# Shaping an antibody against a Burkholderia pentapeptide repeat protein

Our target is a pentapeptide repeat-containing protein from Burkholderia, possibly just one domain of it.

Target sequence: MEGADLSRLDLRGVRFERGALAEASFVGATLAQTAWIRCRARQTSFASADLEDARFQSCDLHDTNRRRSKLGSWCFDECHQNR

Starting antibody Fv, heavy chain (HC) and light chain (LC), each numbered sequentially: VH: DVQLQESGPSLVKPSQTLSLTCSVTGDSRGIVVWSWIRKFPGNRLEYMGYVLLTGETNYNPSLKSRISITRDTSKNQYYLDLNSVTTEDTATYYCANYIGEYWGQGTLVTVSA VL: DIVLTQSPATLSVTPGNSVSLSCRASQSVKKLLHWYQQKSHESPRLLIKFANELASGIPSRFSGSGSGTDFTLSINSVETEDFGMYFCQQTLDGTGTFGGGTKLEIK

Backbone model:
Amino acid sequence: MEGADLSRLDLRGVRFERGALAEASFVGATLAQTAWIRCRARQTSFASADLEDARFQSCDLHDTNRRRSKLGSWCFDECHQNR
Amino acid sequence: DVQLQESGPSLVKPSQTLSLTCSVTGDSRGIVVWSWIRKFPGNRLEYMGYVLLTGETNYNPSLKSRISITRDTSKNQYYLDLNSVTTEDTATYYCANYIGEYWGQGTLVTVSA
Amino acid sequence: DIVLTQSPATLSVTPGNSVSLSCRASQSVKKLLHWYQQKSHESPRLLIKFANELASGIPSRFSGSGSGTDFTLSINSVETEDFGMYFCQQTLDGTGTFGGGTKLEIK
């Protein structure tokens, strides 16, 4: 499911476990209180997404686009990312 | 518009595997999580589990040893397999998205000798 | 395990009156609680999502409130098409647990 277009969707509370999401688009999506567990999300766009209280555990988040996203209290555990 | 429709046998013998198909038509772009829910006699709903568009699953712990939810993206279909059924598995089975804006019509499955 | 307890089990009402249905969670589910209606021989219908957000196409006489462990579905001026079963569902932990339901019936 690499490159999937999930922009502007309301996905609050969804659990993404072991998701193959590289290069996916969550632009403008509502992702508050989502859980992301062992996901491969390299180069995924979260631009303008609402990620308030989202939880990420053991995810590959390298090169993600987080411009203008609402990042609130991100909770990371053992994730790989660049700032 | 998205439409979901369950199909499969209406009668299954005890100890066999119950197998159902959810066929999806219309624009399913907004559906990331595909769920199975069942309604027992007496109006009790049980969430059985789901599969993500990426193939990952999450199952109700009470069913974990017997349930499998899978997908075939080329056919736009989602499947439920429930192994080793008993008469207590008699229920109406629904497919739906995660926070169910879209539901199938439901299919009654009776488990009887 | 998160248990949802709905009360009352049955609620009899004359059309035109207002009612409130209760759903109580055994532990906090924050606002990840949703309400469904199911009439005889129909599939469930989403009414309220995330405790207080009206689902698309649902009349404004339905409303939801609450957070944490105590939630209420309110129906102002019950209409004859409103009779049936009402279920709450939590989605905090991925198990999707439903409550036992409340039957709304004509008095």

Every structure here is predicted, and every effect comes from comparing those predictions, with nothing measured.

## 1. LC E53→D

We begin with LC E53→D, and in silico, affinity declines relative to the parent sequence, our best design so far. LC E53, in CDR-L2, forms a salt bridge with target R12. Aspartate keeps the charge but is one carbon shorter, so reach may matter. The mutant cannot be placed reliably on the target, so that remains a guess.

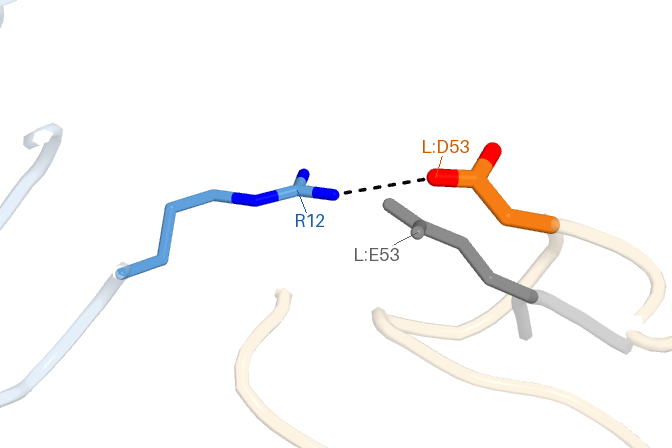
LC E53→D beside target R12, with the old side chain in gray, the new one in orange and target residues in blue. Here and below, any dashes link polar atoms that lie close in one sampled model; only those that persist from model to model count as bonds in the text.

## 2. HC Y98→W

Next is HC Y98→W, a neutral change in predicted affinity. This CDR-H3 tyrosine rests against target V14. Tryptophan keeps that contact, reaches target G13 and hydrogen-bonds to the backbone of target R12. The pose shifts, bringing the LC closer to target Q33 and R12 but parting HC E56 from target R18. Gains and losses may cancel, and we keep tyrosine.

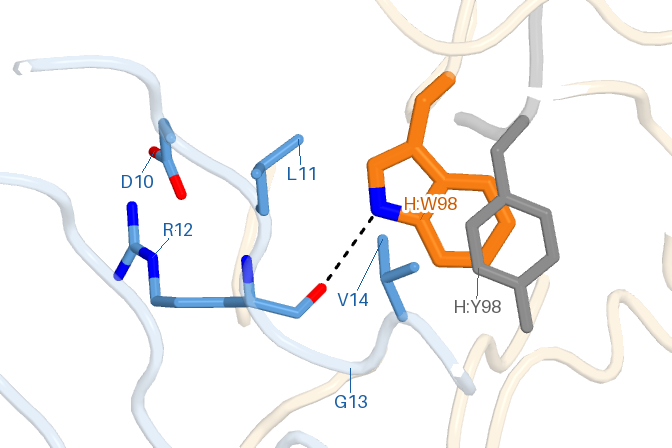
HC Y98→W with the target stretch from D10 to V14.

## 3. LC L32→K

The LC L32→K mutant is predicted to be a far worse binder than the parent sequence. The leucine, in CDR-L1, only grazes target G13 and Q33. With lysine there is no trustworthy pose to inspect. Perhaps a positive charge is unwelcome so near target R12, but the contacts cannot tell us.

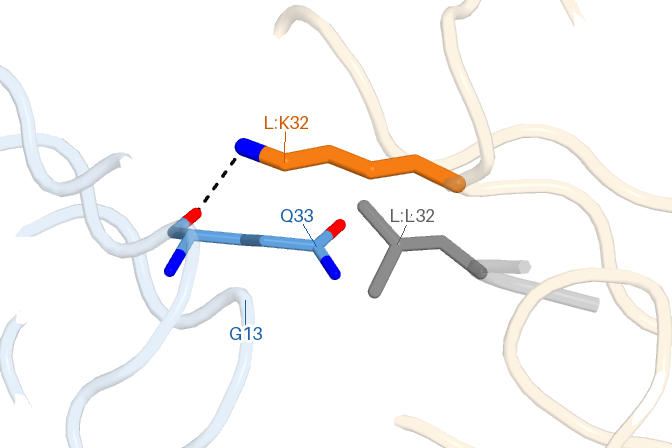
LC L32→K near target G13 and Q33.

## 4. HC E56→I

Per the model, HC E56→I probably boosts affinity. The CDR-H2 glutamate lies against target R18, whereas isoleucine, in a shifted pose, settles against target F16, G19 and L21. That is a largely nonpolar patch, which plausibly suits a hydrocarbon better than a carboxylate.

Elsewhere, HC V32 picks up target L9, and HC Y50 and L52 pick up target V14, while HC L53 lets go of target M1. This mutant becomes the parent sequence.

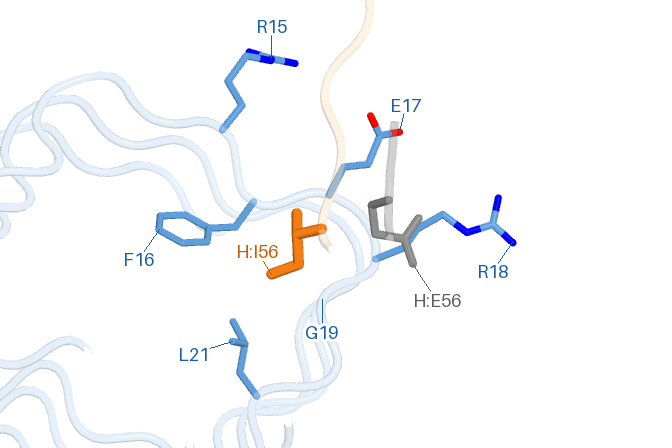
HC E56→I with target R15 through G19, and L21.

## 5. LC K30→R + L32→I + F50→R + T91→S

With LC K30→R + L32→I + F50→R + T91→S, affinity falls steeply in silico. In the parent sequence, LC K30 and L32 meet target Q33, LC L32 and, faintly, T91 meet target G13, and LC F50 lies against target R12.

The mutant's placement is too uncertain to read. Putting arginine beside the target's arginine is a reasonable suspect, but we cannot single out any one mutation.

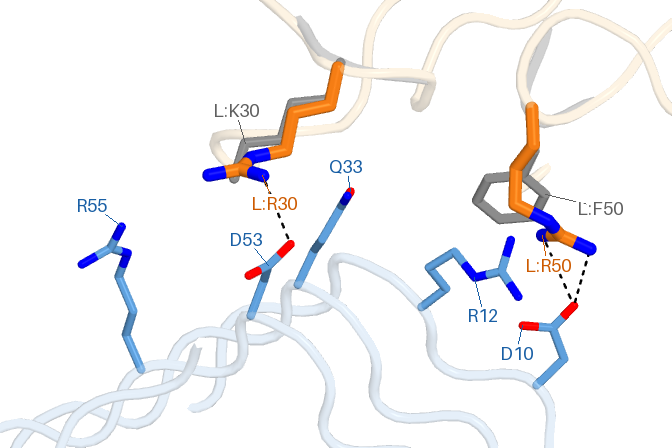
LC F50→R and K30→R with target D10, R12, Q33, D53 and R55.

## 6. HC Y50→R

For HC Y50→R, the prediction is a setback. This CDR-H2 tyrosine leans on target V14 and hydrogen-bonds to the backbone of R15, on a target strand. Arginine does neither and merely brushes target R15. Neighboring contacts reshuffle, with HC L52 losing target V14 and HC I56 trading target L21 for E17. Tyrosine seems useful because it offers both a flat ring and a well-placed hydroxyl.

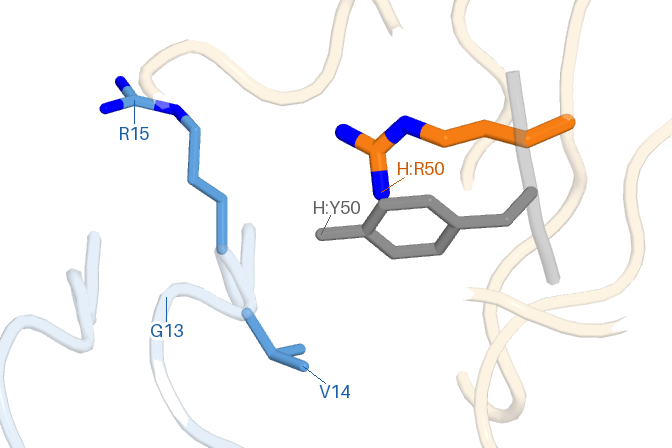
HC Y50→R beside target G13, V14 and R15.

## 7. HC G55→E + I56→K + N58→L + Y98→F

Against this target, HC G55→E + I56→K + N58→L + Y98→F gives a far weaker predicted binder. HC G55 has no steady contact to lose, but HC I56 covers the patch around target F16, and HC N58 touches target R15. HC Y98 now hydrogen-bonds to the backbone of target R12 and G13.

The mutations put a charge on a nonpolar patch and remove a hydroxyl. Either could hurt, but with no dependable pose, the cause stays open.

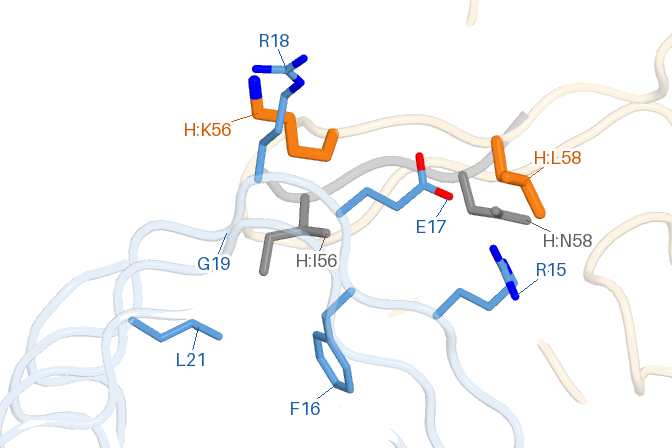
HC I56→K and N58→L with target R15 through G19, and L21.

## 8. HC L52→Y + T54→R + G55→I + LC T91→A

The model suggests that HC L52→Y + T54→R + G55→I + LC T91→A lowers affinity. At HC 52, tyrosine keeps leucine's contact with target F16 but loses V14. At HC 54, arginine loosens the contact with target M1, although HC L53 regains that methionine. HC 55 stays uninvolved, and LC 91 still only skims target G13. The larger side chains may fit poorly in CDR-H2, though none is tested alone here.

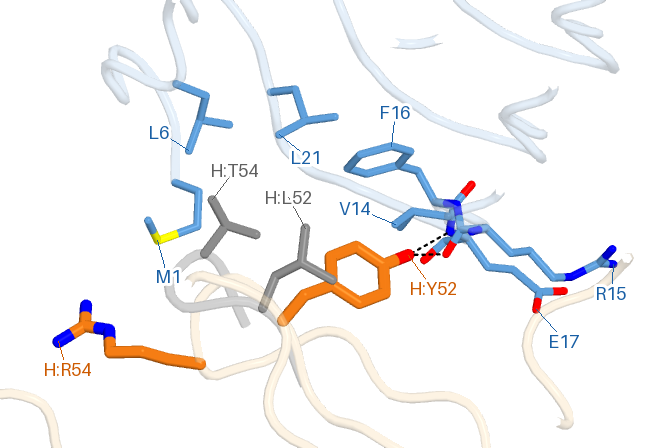
HC L52→Y and T54→R with target M1, L6, V14 through E17, and L21.

## 9. HC I56→L

Now take HC I56→L, whose computed affinity drops below that of the parent sequence. Leucine meets the same target residues as isoleucine, F16, G19 and L21, so the contacts do not explain the result. Isoleucine branches closer to the backbone, and that shape may fit better. Being hydrophobic is apparently only part of the job.

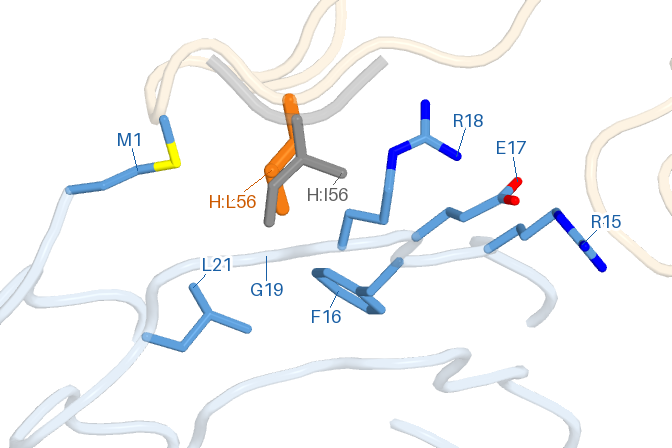
HC I56→L with target M1, R15 through G19, and L21.

## 10. LC F50→Q

LC F50→Q comes out as a large predicted setback. Both side chains sit against target R12, so the partner is unchanged, and we have to reason from chemistry. An aromatic face can stack against arginine's flat, positively charged end, a cation–π interaction. A flexible amide is probably a poor substitute.

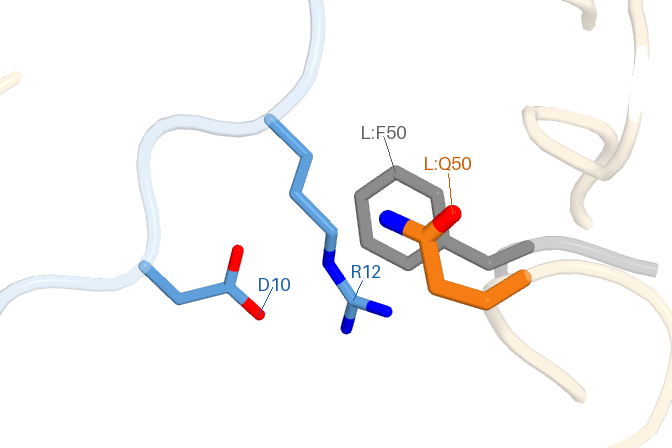
LC F50→Q beside target D10 and R12.

## 11. LC K30→G

The LC K30→G mutant is modelled as a better binder than the parent sequence. Lysine rests against target Q33, which glycine hardly reaches. But look at the neighbors: the backbones of LC V29 and K31 now hydrogen-bond to target Q33, and LC D93 forms a salt bridge with target R55.

Removing the side chain may let CDR-L1 approach more closely. It also removes a positive charge that lay near target R55 in the starting design. We carry this mutation forward.

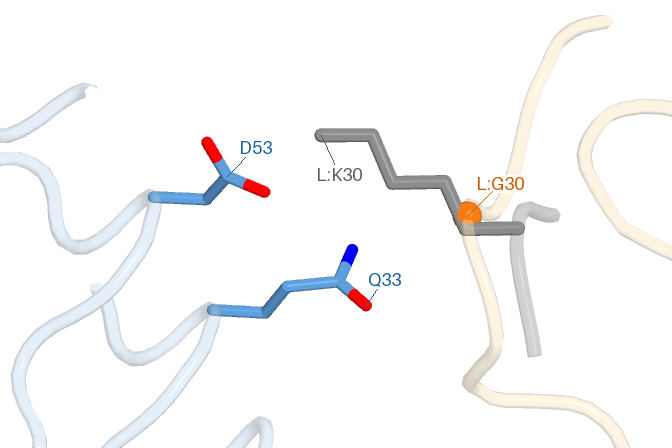
LC K30→G near target Q33 and D53.

## 12. HC V32→Y + V33→I + L52→I + LC L92→G

According to the model, HC V32→Y + V33→I + L52→I + LC L92→G probably raises affinity. In CDR-H1, HC V32 touches target L6 and L9, while tyrosine spreads over target L9, D10 and L11 and hydrogen-bonds to the D10 backbone. HC I33 turns a glancing contact with target V14 into a firm one. HC I52 keeps target V14 and F16, and LC G92 gives up a faint touch on target Q33.

HC T54 also gains target L6, while the LC D93 salt bridge and a hydrogen bond from HC Y98 to the target V14 backbone disappear. Fuller nonpolar coverage may outweigh those losses, but the credit belongs to the set. It all goes into the new parent sequence.

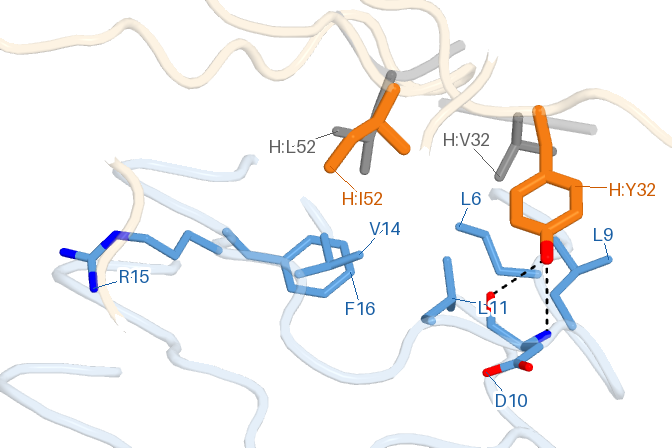
HC V32→Y and L52→I with target L6, L9 through L11, and V14 through F16.

## 13. HC Y32→P

With HC Y32→P, affinity in silico is on par with the parent sequence. Proline keeps only target L9, losing D10, L11 and the hydrogen bond. So tyrosine's extra contacts seem dispensable, unless proline compensates by stiffening the loop. That should make us wary of crediting tyrosine for the previous gain. The parent sequence stays as it is.

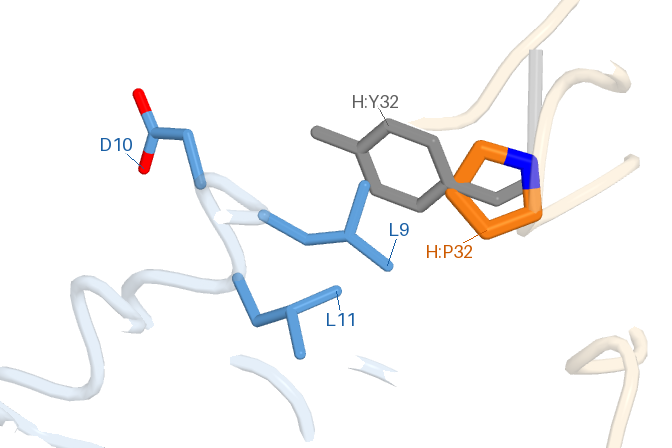
HC Y32→P beside target L9, D10 and L11.

## 14. HC Y50→I

The computed verdict on HC Y50→I is a setback. Isoleucine makes no lasting target contact, giving up both V14 and the hydrogen bond to the R15 backbone. HC I33 also slips from target V14 to L11. Arginine lost the same tyrosine interactions, so neither length nor hydrophobicity alone seems to be enough here.

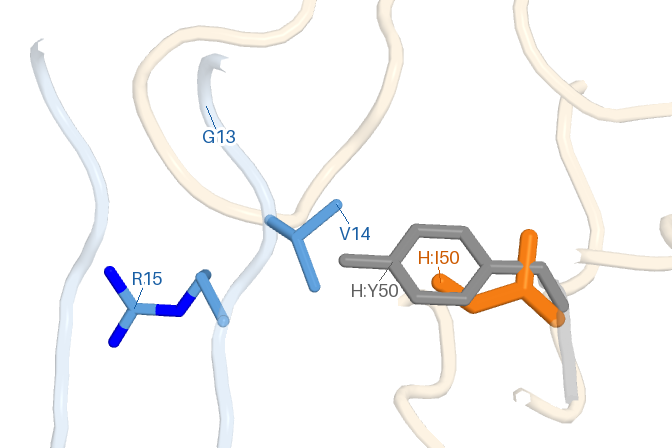
HC Y50→I beside target G13, V14 and R15.

## 15. HC Y32→I + T54→Q + LC G30→N + E53→D

We expect HC Y32→I + T54→Q + LC G30→N + E53→D to bind less well than the parent sequence. HC I32 touches target L6, L9 and L11 but loses D10. HC Q54 leaves target M1 and L6, although HC L53 and I56 pick up M1.

LC N30 makes its own hydrogen bond to target Q33, yet those from the neighboring backbone vanish. LC D53 no longer forms the salt bridge with target R12, which fits our earlier guess about reach. Any of these losses could contribute.

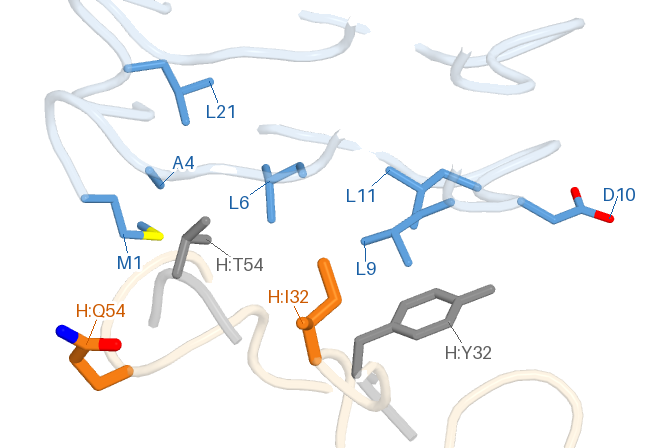
HC Y32→I and T54→Q with target M1, A4, L6, L9 through L11, and L21.

## 16. HC T54→F

Per the model, HC T54→F probably weakens binding. Threonine sits against target M1 and L6, and phenylalanine keeps only M1. HC Y32 also loses target D10 and L11, including its hydrogen bond. The proline mutant tolerated those same losses, so poor fit at HC 54 itself may be the better explanation.

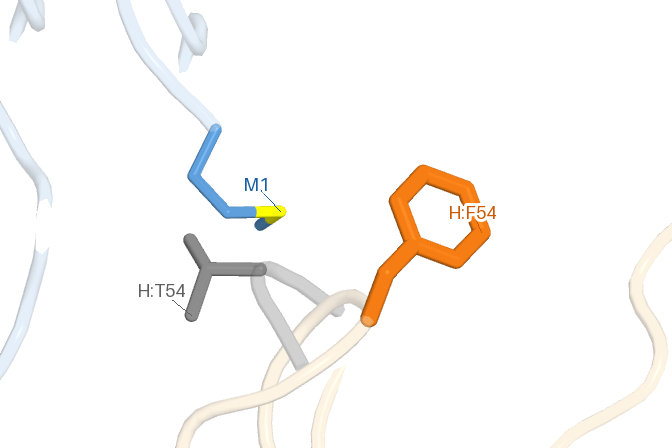
HC T54→F near target M1, with the old binder laid onto the new pose.

## 17. HC T54→D

In silico, HC T54→D reduces affinity relative to the parent sequence. Aspartate loses target L6 and makes only slight contact with M1. HC Y32 again gives up target D10 and L11, this time gaining L6. Since a large ring and a small acid both lose ground, this nonpolar spot seems to prefer something compact and uncharged.

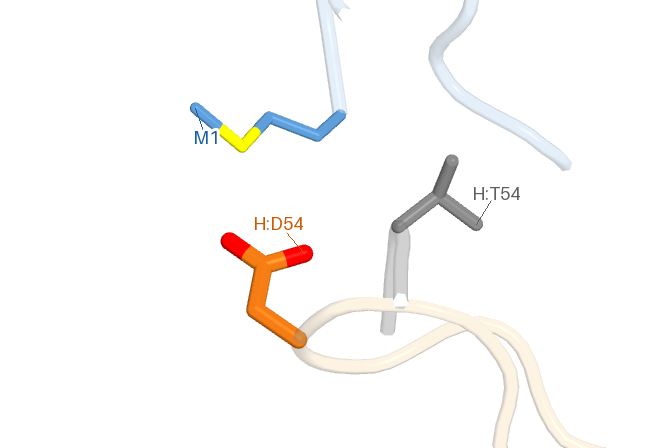
HC T54→D near target M1, with the old binder laid onto the new pose.

## 18. LC F50→E

For LC F50→E, the prediction is a major setback. Glutamate stays against target R12 and adds a salt bridge to it, but also lands near the like charge of target D10. LC K49 gains a salt bridge with that aspartate. Meanwhile, HC I33 loses target V14, LC L32 loses target G13, and LC K31 loses its hydrogen bond to target Q33.

Repulsion may contribute, but neutral glutamine also fared far worse than phenylalanine. The common thread is the missing ring.

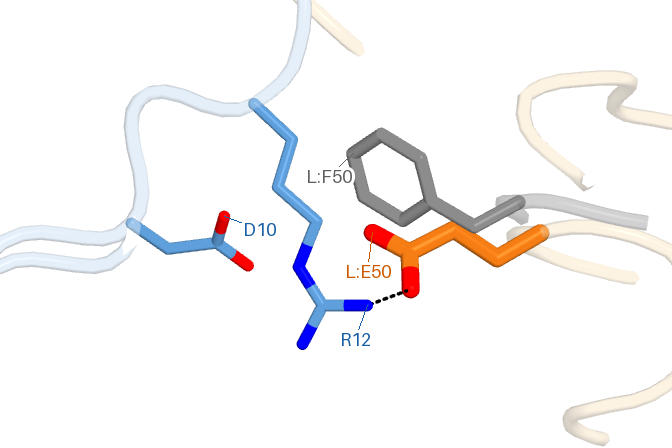
LC F50→E beside target D10 and R12.

## What this target wants from a binder

Our best design overall is mutant 12, which carries HC V32→Y + V33→I + L52→I + E56→I + LC K30→G + L92→G. Its interface is modelled with confidence, and its predicted binding is far better than that of the starting design.

Final sequence: VH: DVQLQESGPSLVKPSQTLSLTCSVTGDSRGIYIWSWIRKFPGNRLEYMGYVILTGITNYNPSLKSRISITRDTSKNQYYLDLNSVTTEDTATYYCANYIGEYWGQGTLVTVSA VL: DIVLTQSPATLSVTPGNSVSLSCRASQSVGKLLHWYQQKSHESPRLLIKFANELASGIPSRFSGSGSGTDFTLSINSVETEDFGMYFCQQTGDGTGTFGGGTKLEIK

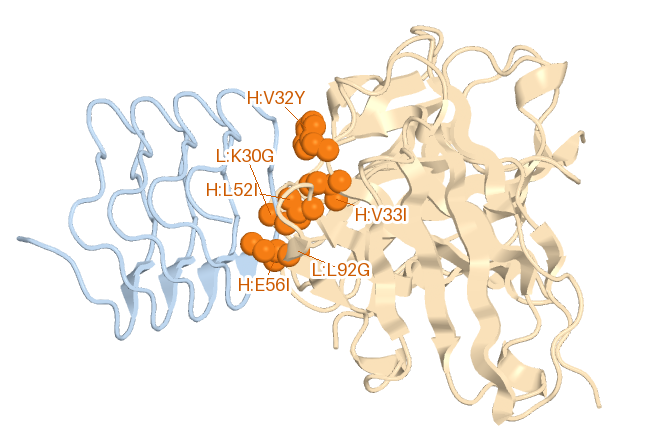
The final complex, with the target in pale blue, the binder in pale orange and side chains that differ from the start as orange spheres.

On the HC side, the predictions favor well-fitted nonpolar side chains. They prefer isoleucine at HC 56 against target F16, G19 and L21, and compact threonine at HC 54 against target M1 and L6. HC I33 and I52 cover target V14, though their support comes only as part of a set. HC 50 favors tyrosine, which meets target V14 and the R15 backbone. There is more freedom at HC 98, which accepts tyrosine or tryptophan, and at HC 32, which accepts tyrosine or proline.

On the LC side, the predictions favor holding target R12 with an aromatic ring at LC 50 and a full-length glutamate at LC 53. They also favor leucine over lysine at LC 32, and glycine at LC 30, where the neighboring backbone can then reach target Q33.

They argue against bulk or charge at HC 54, charge at HC 56, and replacing the ring at position 50 of either chain, even to gain a salt bridge. And they caution against assuming that similar residues are interchangeable, since both HC I56→L and LC E53→D cost predicted affinity.